Scientist: How does this starting antibody Fv sit on its target, a DUF1493 family protein?

Target: MNEEINLEKLKKLMTHTFGVGDVSLDTKVNELNTLSEDNEHFIKLFQNEFNVNMESFSYYEYFEEDEFILLSVLKRIFPMIRKKKKPLKVKHLLSVIRNGKWFDP

Starting design: VH: QVQLVQSGAEVKKPGSSVKVSCKASGGTLRNYRSHWVRQAPGQGLEWMGGITLFSGLTDYNQRFKGRVTITADESTSTAYMELSSLRSEDTAVYYCARNNGEKQSRRLIDYWGQGTLVTVSS VL: DIVMTQTPLSLSVTPGQPASISCRSSQSRRTKSNSYILHWYLQKPGQSPQLLIYFAKKRASGVPDRFSGSGSGTDFTLKISRVEAEDVGVYYCMQYSFFTYTFGQGTKLEIK

Computed backbone of the complex, before any changes:
Amino acid sequence: MNEEINLEKLKKLMTHTFGVGDVSLDTKVNELNTLSEDNEHFIKLFQNEFNVNMESFSYYEYFEEDEFILLSVLKRIFPMIRKKKKPLKVKHLLSVIRNGKWFDP
Amino acid sequence: QVQLVQSGAEVKKPGSSVKVSCKASGGTLRNYRSHWVRQAPGQGLEWMGGITLFSGLTDYNQRFKGRVTITADESTSTAYMELSSLRSEDTAVYYCARNNGEKQSRRLIDYWGQGTLVTVSS
Amino acid sequence: DIVMTQTPLSLSVTPGQPASISCRSSQSRRTKSNSYILHWYLQKPGQSPQLLIYFAKKRASGVPDRFSGSGSGTDFTLKISRVEAEDVGVYYCMQYSFFTYTFGQGTKLEIK
């Protein structure tokens, strides 16, 4: 019951911030090809909507840094600077909501 | 093809409120953001705020926060803008507008209604 | 608050001559993801605004190829290669950032 309500709220939040229509438990929030500003805003709205403690959330493990243009040039020259990002699934976000605070999947 | 039709012109007294409607037809509107942009006589365009119809969540220009309320009825594909505590400088054409629904980030505005003139005079 | 500054604010052009309108964002540090999020609108006399150019340089549907956009970061330009009588109106740039939308002051284009 609460899980269905939370999923609906989460879908509404994702539609608002990212404009996505289809969201499932396996949807990866960080693979939607979105602006860094929108990703940062989503995390703030998620924390506020669900009253979740996000102090342990490591943003850059999941989302690309919105790099300045100079840094983009350096990464083209030195590709080993790039980091692989962990997937962020909707079902994990639901578990975080249930827990009341962030924890790593 | 999406069409946006707004409610008709209004004449209001200072201190009152006005509520303008914007009905969309054609296509799926659920994921769209509806926006309100105003233009005072002889002046430029000013974004007031927006709403995502499916979520009911809003973003406001801080200049209007506290006086503007944007709502939506997803079932009728209609957005509403209510501006309260009207002053003479609120005399303007009020446009509804929206994204075309093809962009995930909703980064632009590409469909516009015909505009609604609101005149505030005593 | 972001301010979009257009120059000139008014432009009088002989038909067939080129026109150029500049737009500068006060957002001084630009990033890869937002360096091109700038759009141009035309409001013809008595009409609603209409999208002209989006993402700095892409023409909206039905827009003639005499219109072109360029720039990135903080400085953007709209060009009309040969102005026609139907091009009269007010041109606005608009920038999206963090769920807010900011218009420039407008540039009025008139036929000389």
């Amino acid at each position: 019951m609460n899980e269905e309500i939370n999923l609906e709220k989460l879908k509404k939040l994702m539609t608002h911030t990212f404009g996505v229509g289809d969201v499932s438990l396996d949807t990866k929030v960080n693979e939607l090809n979105t602006l860094s500003e929108d990703n940062e805003h989503f995390i703030k709205l998620f924390q506020n909507e669900f009253n979740v403690n996000m102090e342990s959330f490591s943003y850059y493990e999941y989302f690309e840094e919105d790099e300045f243009i100079l840094l983009s040039v350096l990464k083209r020259i030195f590709p080993m600077i790039r980091k692989k990002k962990k997937p962020l699934k909707v079902k994990h976000l639901l578990s975080v909501i249930r827990n009341g605070k962030w924890f790593d999947p | 093809q999406v069409q946006l039709v707004q409610s008709g012109a209004e004449v209001k007294k200072p201190g009152s409120s006005v509520k303008v409607s914007c009905k969309a037809s054609g296509g799926t509107l659920r994921n769209y953001r509806s926006h309100w942009v105003r233009q005072a006589p002889g002046q430029g365009l000013e974004w007031m705020g927006g709403i995502t119809l499916f979520s009911g969540l809003t973003d406001y220009n801080q200049r209007f926060k506290g006086r503007v309320t944007i709502t939506a009825d997803e079932s009728t594909s209609t957005a509403y803008m209510e501006l309260s505590s009207l002053r003479s400088e609120d005399t303007a054409v009020y446009y509804c507008a929206r994204n075309n629904g093809e962009k995930q980030s909703r980064r632009l505005i590409d469909y516009w209604g015909q505009g609604t003139l609101v005149t505030v005079s005593s | 608050d972001i301010v979009m500054t257009q120059t000139p604010l008014s432009l009088s052009v002989t038909p067939g001559q080129p026109a150029s309108i500049s737009c500068r964002s006060s957002q001084s540090r630009r990033t890869k993801s937002n360096s091109y999020i700038l759009h141009w609108y035309l409001q013809k006399p008595g009409q609603s605004p209409q999208l002209l150019i989006y993402f700095a340089k892409k023409r909206a549907s039905g827009v003639p190829d005499r219109f072109s956009g360029s720039g990135s970061g903080t400085d953007f330009t709209l060009k009309i290669s040969r102005v026609e009588a139907e091009d009269v109106g007010v041109y606005y740039c608009m920038q999206y950032s963090f769920f807010t939308y900011t218009f420039g002051q407008g540039t009025k284009l008139e036929i000389k």

Colleague: Every structure and binding effect here is a computational prediction, not a measurement. Numbering is sequential along each chain; binder residues carry VH or VL, and the others are the target's. CDR-H1 and CDR-H2 lie against the helix bearing Lys11, Lys12, Thr15 and His16. CDR-H3 touches Leu35, CDR-L3 covers Thr17, Leu35, Glu37, Asp38 and His41, and CDR-L1 reaches Asp66 and Glu67. Each trial is compared with the parent, the best design so far.

Scientist: The first trial combines VH Arg30Phe, VH Ser105Lys and VL Ser33Gly. The old VH residues only graze the target, while VL Ser33 hydrogen-bonds to Asp66. True or false: predicted binding changes very little.

Colleague: False; it deteriorates sharply, and no reliable pose emerges. Glycine removes the hydroxyl and may loosen CDR-L1, but either larger VH side chain could also be responsible.

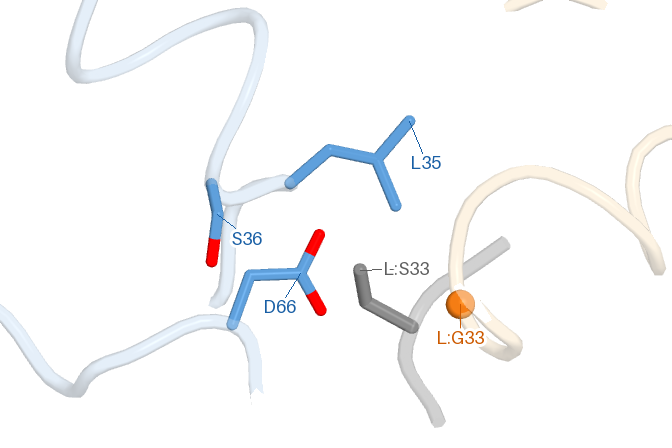
VL Ser33Gly, overlaid on the parent's pose near Leu35, Ser36 and Asp66, with the old side chain gray, the new residue orange and target residues blue. These views use one predicted model apiece and draw its polar contacts as dashes; the description keeps to bonds found in a majority of the models.

Scientist: VH Leu57 rests against His16, and VL Phe99 against Thr17 and His41. How would you categorise VH Leu57Gly with VL Phe99Tyr?

Colleague: Affinity-reducing, by prediction, with an uncertain pose. Glycine gives up leucine's packing surface, and tyrosine's hydroxyl may fit poorly between the target's helices.

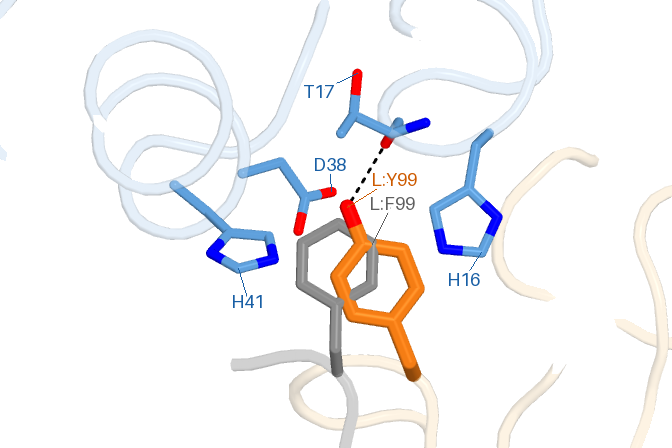
VL Phe99Tyr beside His16, Thr17, Asp38 and His41.

Scientist: Take VH Asn31Arg, VH Phe54Glu and VL Arg29Asn. VH Asn31 touches Thr15, VH Phe54 lies across Lys11, Lys12 and Thr15, and VL Arg29 has no stable partner. What is the predicted consequence?

Colleague: Decline. The binder has no dependable placement. Glutamate might seem suited to the lysines, but their long hydrocarbon stems may prefer a ring. The other mutations could contribute too.

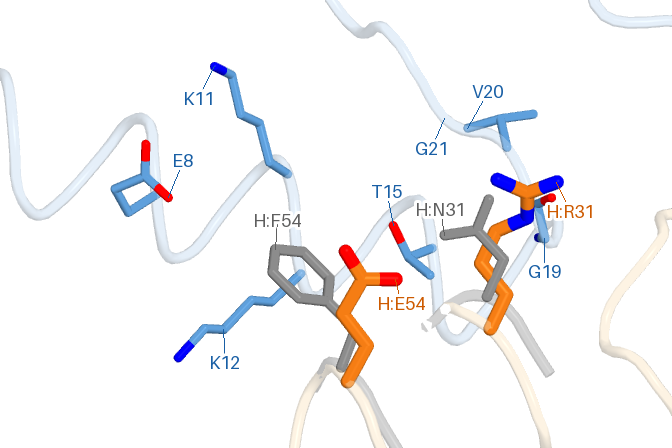
VH Asn31Arg and VH Phe54Glu near Lys11, Lys12, Thr15 and Gly21.

Scientist: VL Phe99Arg alone replaces the ring against Thr17 and His41. Is modelled binding gained or reduced?

Colleague: Greatly reduced, with no convincing pose. A flexible, charged side chain probably cannot reproduce the ring's packing and is costly to bury.

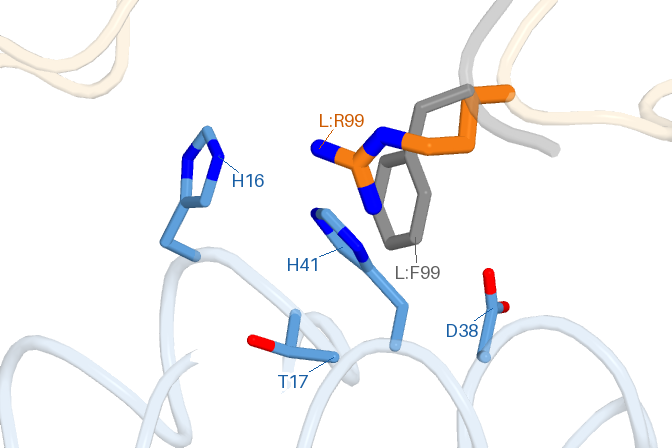
VL Phe99Arg among His16, Thr17, Asp38 and His41.

Scientist: VH Arg33 hydrogen-bonds to His16, and VH Arg107 leans on Leu35. True or false: VH Arg33Ser with VH Arg107Gly makes little predicted difference.

Colleague: False; modelled binding deteriorates, so the starting design remains the parent. The pose is unresolved, but both replacements may be too short to reach the old partners.

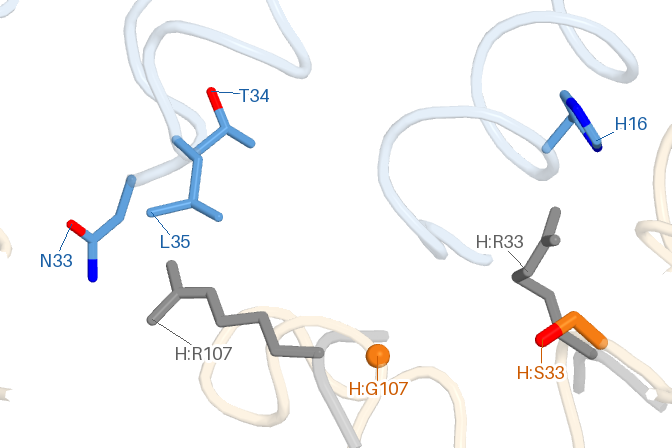
VH Arg107Gly and VH Arg33Ser, overlaid on the parent's pose near His16, Thr34 and Leu35.

Scientist: VL Arg29, in CDR-L1, makes no lasting contact. Which category fits VL Arg29Lys?

Colleague: Affinity-enhancing in the prediction, and it becomes the parent. The lysine forms a salt bridge with Glu37, and the pose shifts. VH Glu102 gains a backbone hydrogen bond with Gly21 and VH Lys103 a salt bridge with Asp22, while some CDR-H2 packing and the VL Thr31 bond to Asp66 disappear. Since charge is unchanged, lysine's shorter reach or smaller tip may explain the fit.

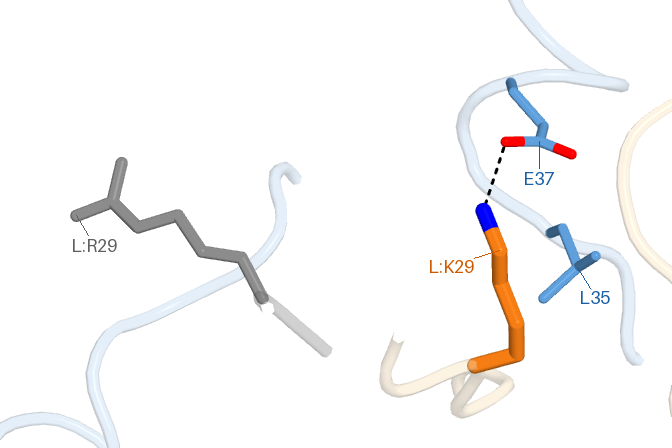
VL Arg29Lys near Leu35 and Glu37, with the old binder overlaid on the new pose.

Scientist: Now VH Asn31 touches Gly21, VL Thr31 hydrogen-bonds to Asn33 and touches Thr34, and VL Phe99 meets His16, Thr17 and His41. What verdict describes the prediction for VH Asn31Ala, VL Thr31Leu and VL Phe99Arg together?

Colleague: Decline. It is steep, and leaves no trustworthy pose. VL Phe99Arg is the likeliest cause, given its effect alone, so this says little about its companions.

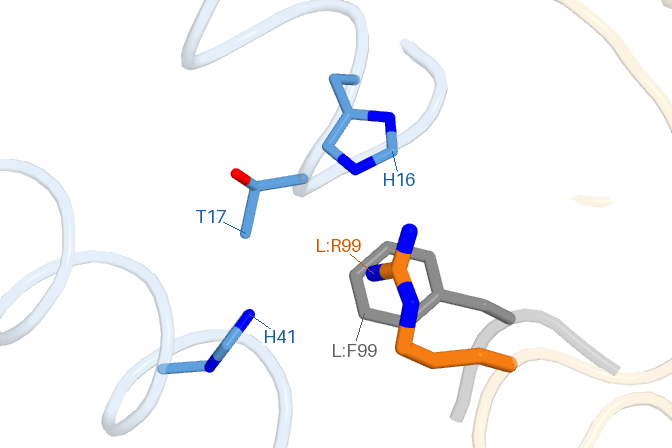
VL Phe99Arg, overlaid on the parent's pose beside His16, Thr17 and His41.

Scientist: Consider VH Arg106Lys, VH Arg107Tyr and VL Thr31Leu. In CDR-H3, VH Arg106 lacks a steady partner, while VH Arg107 bonds to the Thr17 backbone, touches Phe18 and pairs with Asp38. VL Thr31 still meets Asn33 and Thr34. Is predicted binding gained or reduced?

Colleague: Gained, by a wide margin, and all three carry forward. In a shifted pose, VH Lys106 takes over the Thr17 backbone bond and Asp38 salt bridge, lying along Thr17, Phe18 and Gly19. VH Tyr107 packs against Thr34 and Leu35 and hydrogen-bonds to Asp38 and the Leu35 backbone. VL Leu31 covers Asn33 through Leu35. The CDR-H2 packing returns, while the CDR-H3 links to Gly21 and Asp22 go. Lysine plausibly satisfies the acid while tyrosine and leucine cover nonpolar surface, though no single mutation can take the credit.

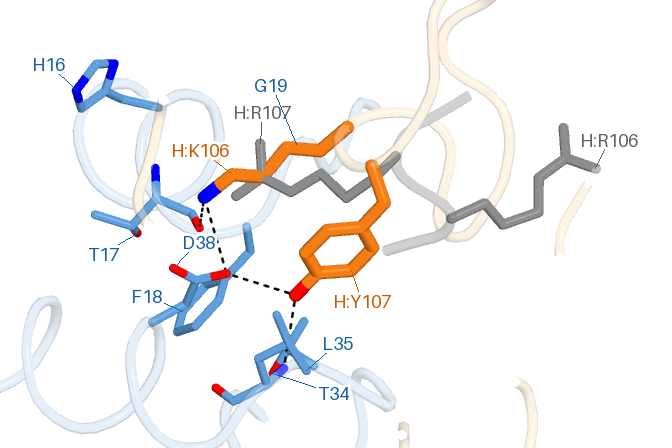
VH Arg107Tyr and VH Arg106Lys among Thr17, Phe18, Leu35 and Asp38.

Scientist: VH Phe54 lies on Lys11, Lys12 and Thr15. VL Phe98 touches Glu37 and His41, and its backbone bonds to Glu37. True or false: VH Phe54Tyr with VL Phe98Asn barely alters predicted binding.

Colleague: False; it improves, making this the parent. VH Tyr54 keeps the ring's packing and adds a hydrogen bond to Glu8. VL Asn98 loses its packing but retains the backbone bond. The added hydroxyl is an attractive explanation, although the two mutations are not separated.

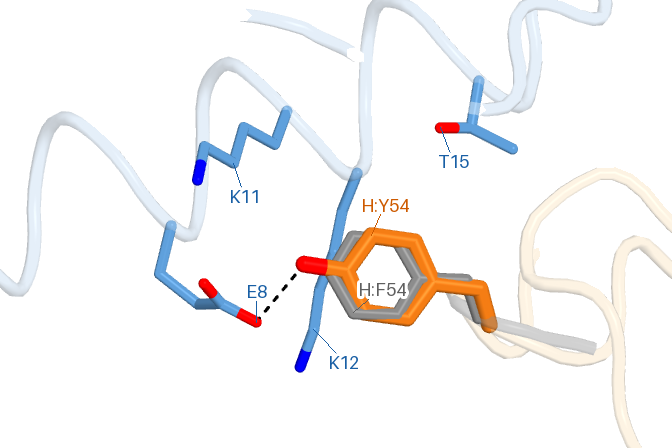
VH Phe54Tyr beside Glu8, Lys11, Lys12 and Thr15.

Scientist: VH Lys103, in CDR-H3, now has no consistent contact. How do you classify VH Lys103Gln?

Colleague: As affinity-neutral in the prediction, so the parent stays. Glutamine bonds to the Phe18 and Leu32 backbones and touches Gly19 and Val20, while VH Gln104 loses its packing against Asn33. The new hydrogen bonds may merely repay the cost of displacing water.

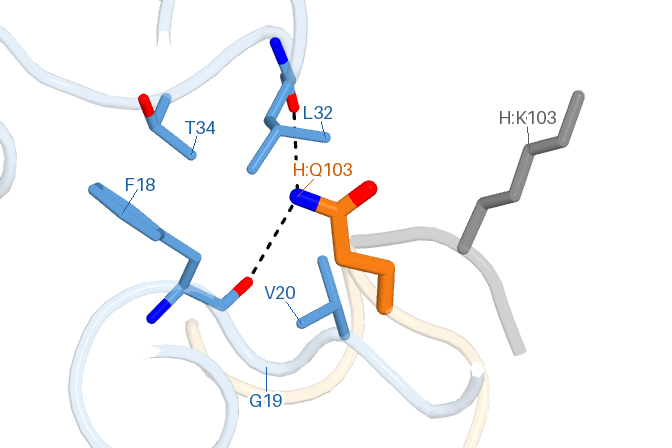
VH Lys103Gln near Phe18, Gly19, Val20 and Leu32.

Scientist: VH Tyr107 packs and hydrogen-bonds at both Leu35 and Asp38. A verdict on the expected effect of VH Tyr107Ser?

Colleague: Decline, and a large one. Serine only brushes Leu35, the pose moves, and neighbouring CDR-H3 contacts with Leu32 and Gly19 vanish. This single mutation suggests that tyrosine's bulk and reach anchor the loop.

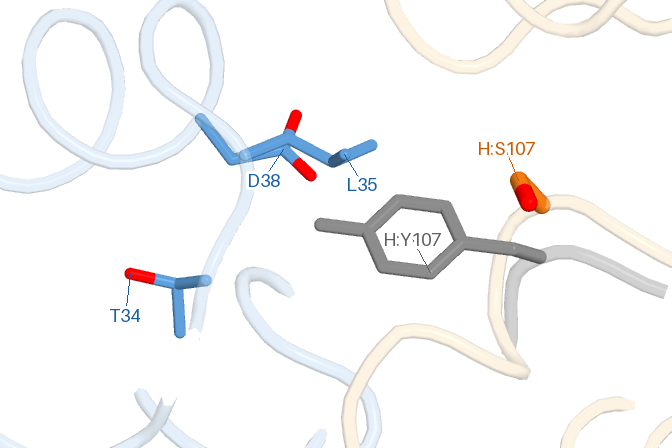
VH Tyr107Ser beside Thr34, Leu35 and Asp38.

Scientist: VH Arg30 sits near the like-charged Lys11, VL Leu31 covers Asn33 through Leu35, and VL Tyr96 touches Leu35 and bonds to Asp38. With VH Arg30Leu, VL Leu31Asp and VL Tyr96Thr, does computed binding rise or fall?

Colleague: It falls heavily, and the pose cannot be trusted. Any relief of repulsion is probably outweighed by stripping cover from Leu35 and bringing aspartate toward an acidic region.

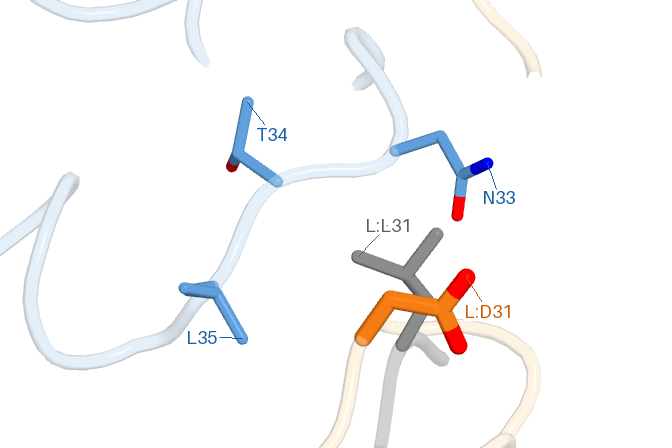
VL Leu31Asp near Asn33, Thr34 and Leu35.

Scientist: VH Lys106 links the Thr17 backbone to Asp38, and VL Asn98 bonds through its backbone to Glu37. True or false: VH Lys106Pro with VL Asn98Tyr leaves predicted binding much the same.

Colleague: False; it deteriorates greatly. Proline touches only Phe18, while tyrosine trades Glu37 for packing and a hydrogen bond at His41. Hydrogen bonds from VH to Gly19, His16 and Leu32 also go. Losing lysine's charged tip is a likely cause, perhaps compounded by proline's rigidity.

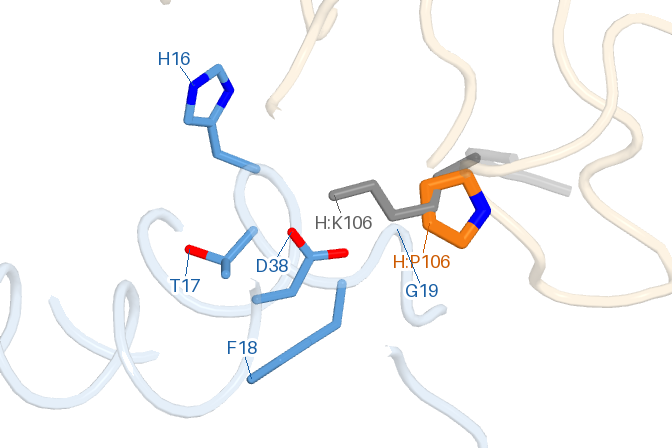
VH Lys106Pro near Thr17, Phe18, Gly19 and Asp38.

Scientist: VH Tyr107 holds Leu35 and Asp38, while VL Lys29 touches Leu35 and pairs with Glu37. What category suits VH Tyr107Asn with VL Lys29Tyr?

Colleague: Strongly affinity-reducing, as modelled. The pose shifts and both new residues hydrogen-bond to His41, with tyrosine also reaching Lys44. These contacts apparently cannot replace the ring on Leu35 and the salt bridge.

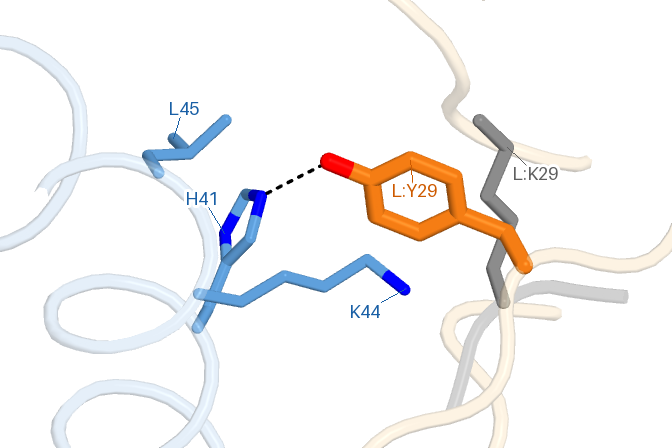
VL Lys29Tyr near His41, Lys44 and Leu45, with the old binder overlaid on the new pose.

Scientist: VH Arg33 bonds to His16, and VL Ile37 touches Leu35. What change is predicted for VH Arg33His with VL Ile37Val?

Colleague: None, essentially, and the parent is kept. Valine still reaches Leu35, while histidine only skims Thr15, His16 and Gly19. New hydrogen bonds, from VH Lys106 to the His16 backbone and VL Asn98 to His41, may offset the losses in CDR-H1.

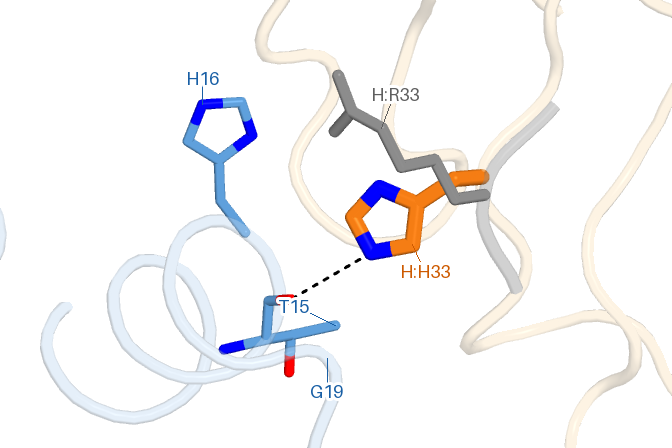
VH Arg33His beside Thr15, His16 and Gly19.

Scientist: VH Lys106Ser alone replaces the side chain that lies along Thr17 through Gly19 and pairs with Asp38. Is expected binding gained or reduced?

Colleague: Sharply reduced. Serine bonds to the Phe18 backbone, but the packing and salt bridge are gone. Length and positive charge together probably matter here, and so may placement, since the earlier arginine finds no steady partner.

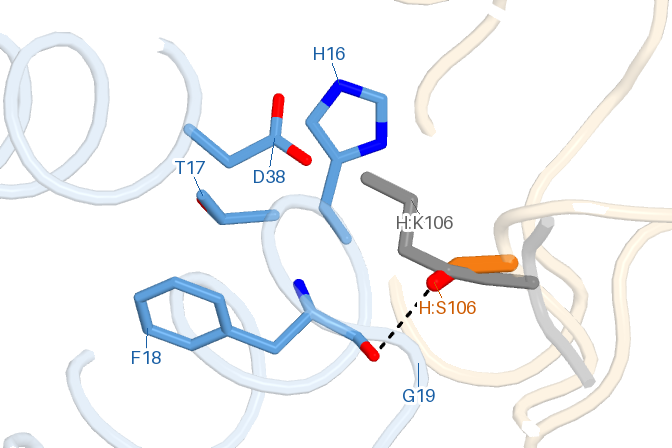
VH Lys106Ser near Thr17, Phe18, Gly19 and Asp38.

Scientist: Which design comes out best overall?

Colleague: The one carrying VH Phe54Tyr, VH Arg106Lys, VH Arg107Tyr, VL Arg29Lys, VL Thr31Leu and VL Phe98Asn. It is predicted to bind far better than the start, with a confidently modelled interface.

Final design: VH: QVQLVQSGAEVKKPGSSVKVSCKASGGTLRNYRSHWVRQAPGQGLEWMGGITLYSGLTDYNQRFKGRVTITADESTSTAYMELSSLRSEDTAVYYCARNNGEKQSKYLIDYWGQGTLVTVSS VL: DIVMTQTPLSLSVTPGQPASISCRSSQSKRLKSNSYILHWYLQKPGQSPQLLIYFAKKRASGVPDRFSGSGSGTDFTLKISRVEAEDVGVYYCMQYSNFTYTFGQGTKLEIK

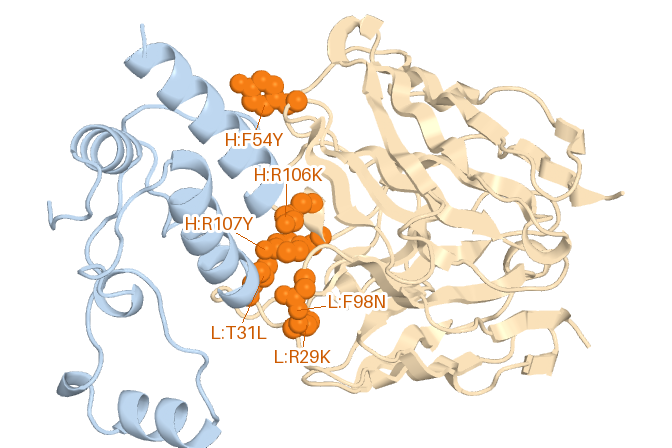
The whole final complex, with the target pale blue, the binder pale orange and side chains that differ from the start as orange spheres.

Scientist: So what does this target want from a binder?

Colleague: The predictions favor covering Leu35 while giving the nearby acids partners. Single mutations support lysine at VH 106 for Asp38 and the Thr17 backbone, tyrosine at VH 107 for Leu35 and Asp38, lysine at VL 29 for Glu37, and phenylalanine at VL 99 against Thr17 and His41. Combined mutations suggest, less firmly, leucine at VL 31 and tyrosine at VL 96 around Leu35, and tyrosine at VH 54 along the helix from Glu8 to Thr15. VH 33, VH 103 and VL 37 tolerate the histidine, glutamine and valine tried there, respectively.

The predictions argue against small residues at VH 106 or VH 107, arginine at VL 99 and, more tentatively, acids at VH 54 or VL 31. They favor side chains that pack and hydrogen-bond at once, and give little reason to trade that packing for a new hydrogen bond.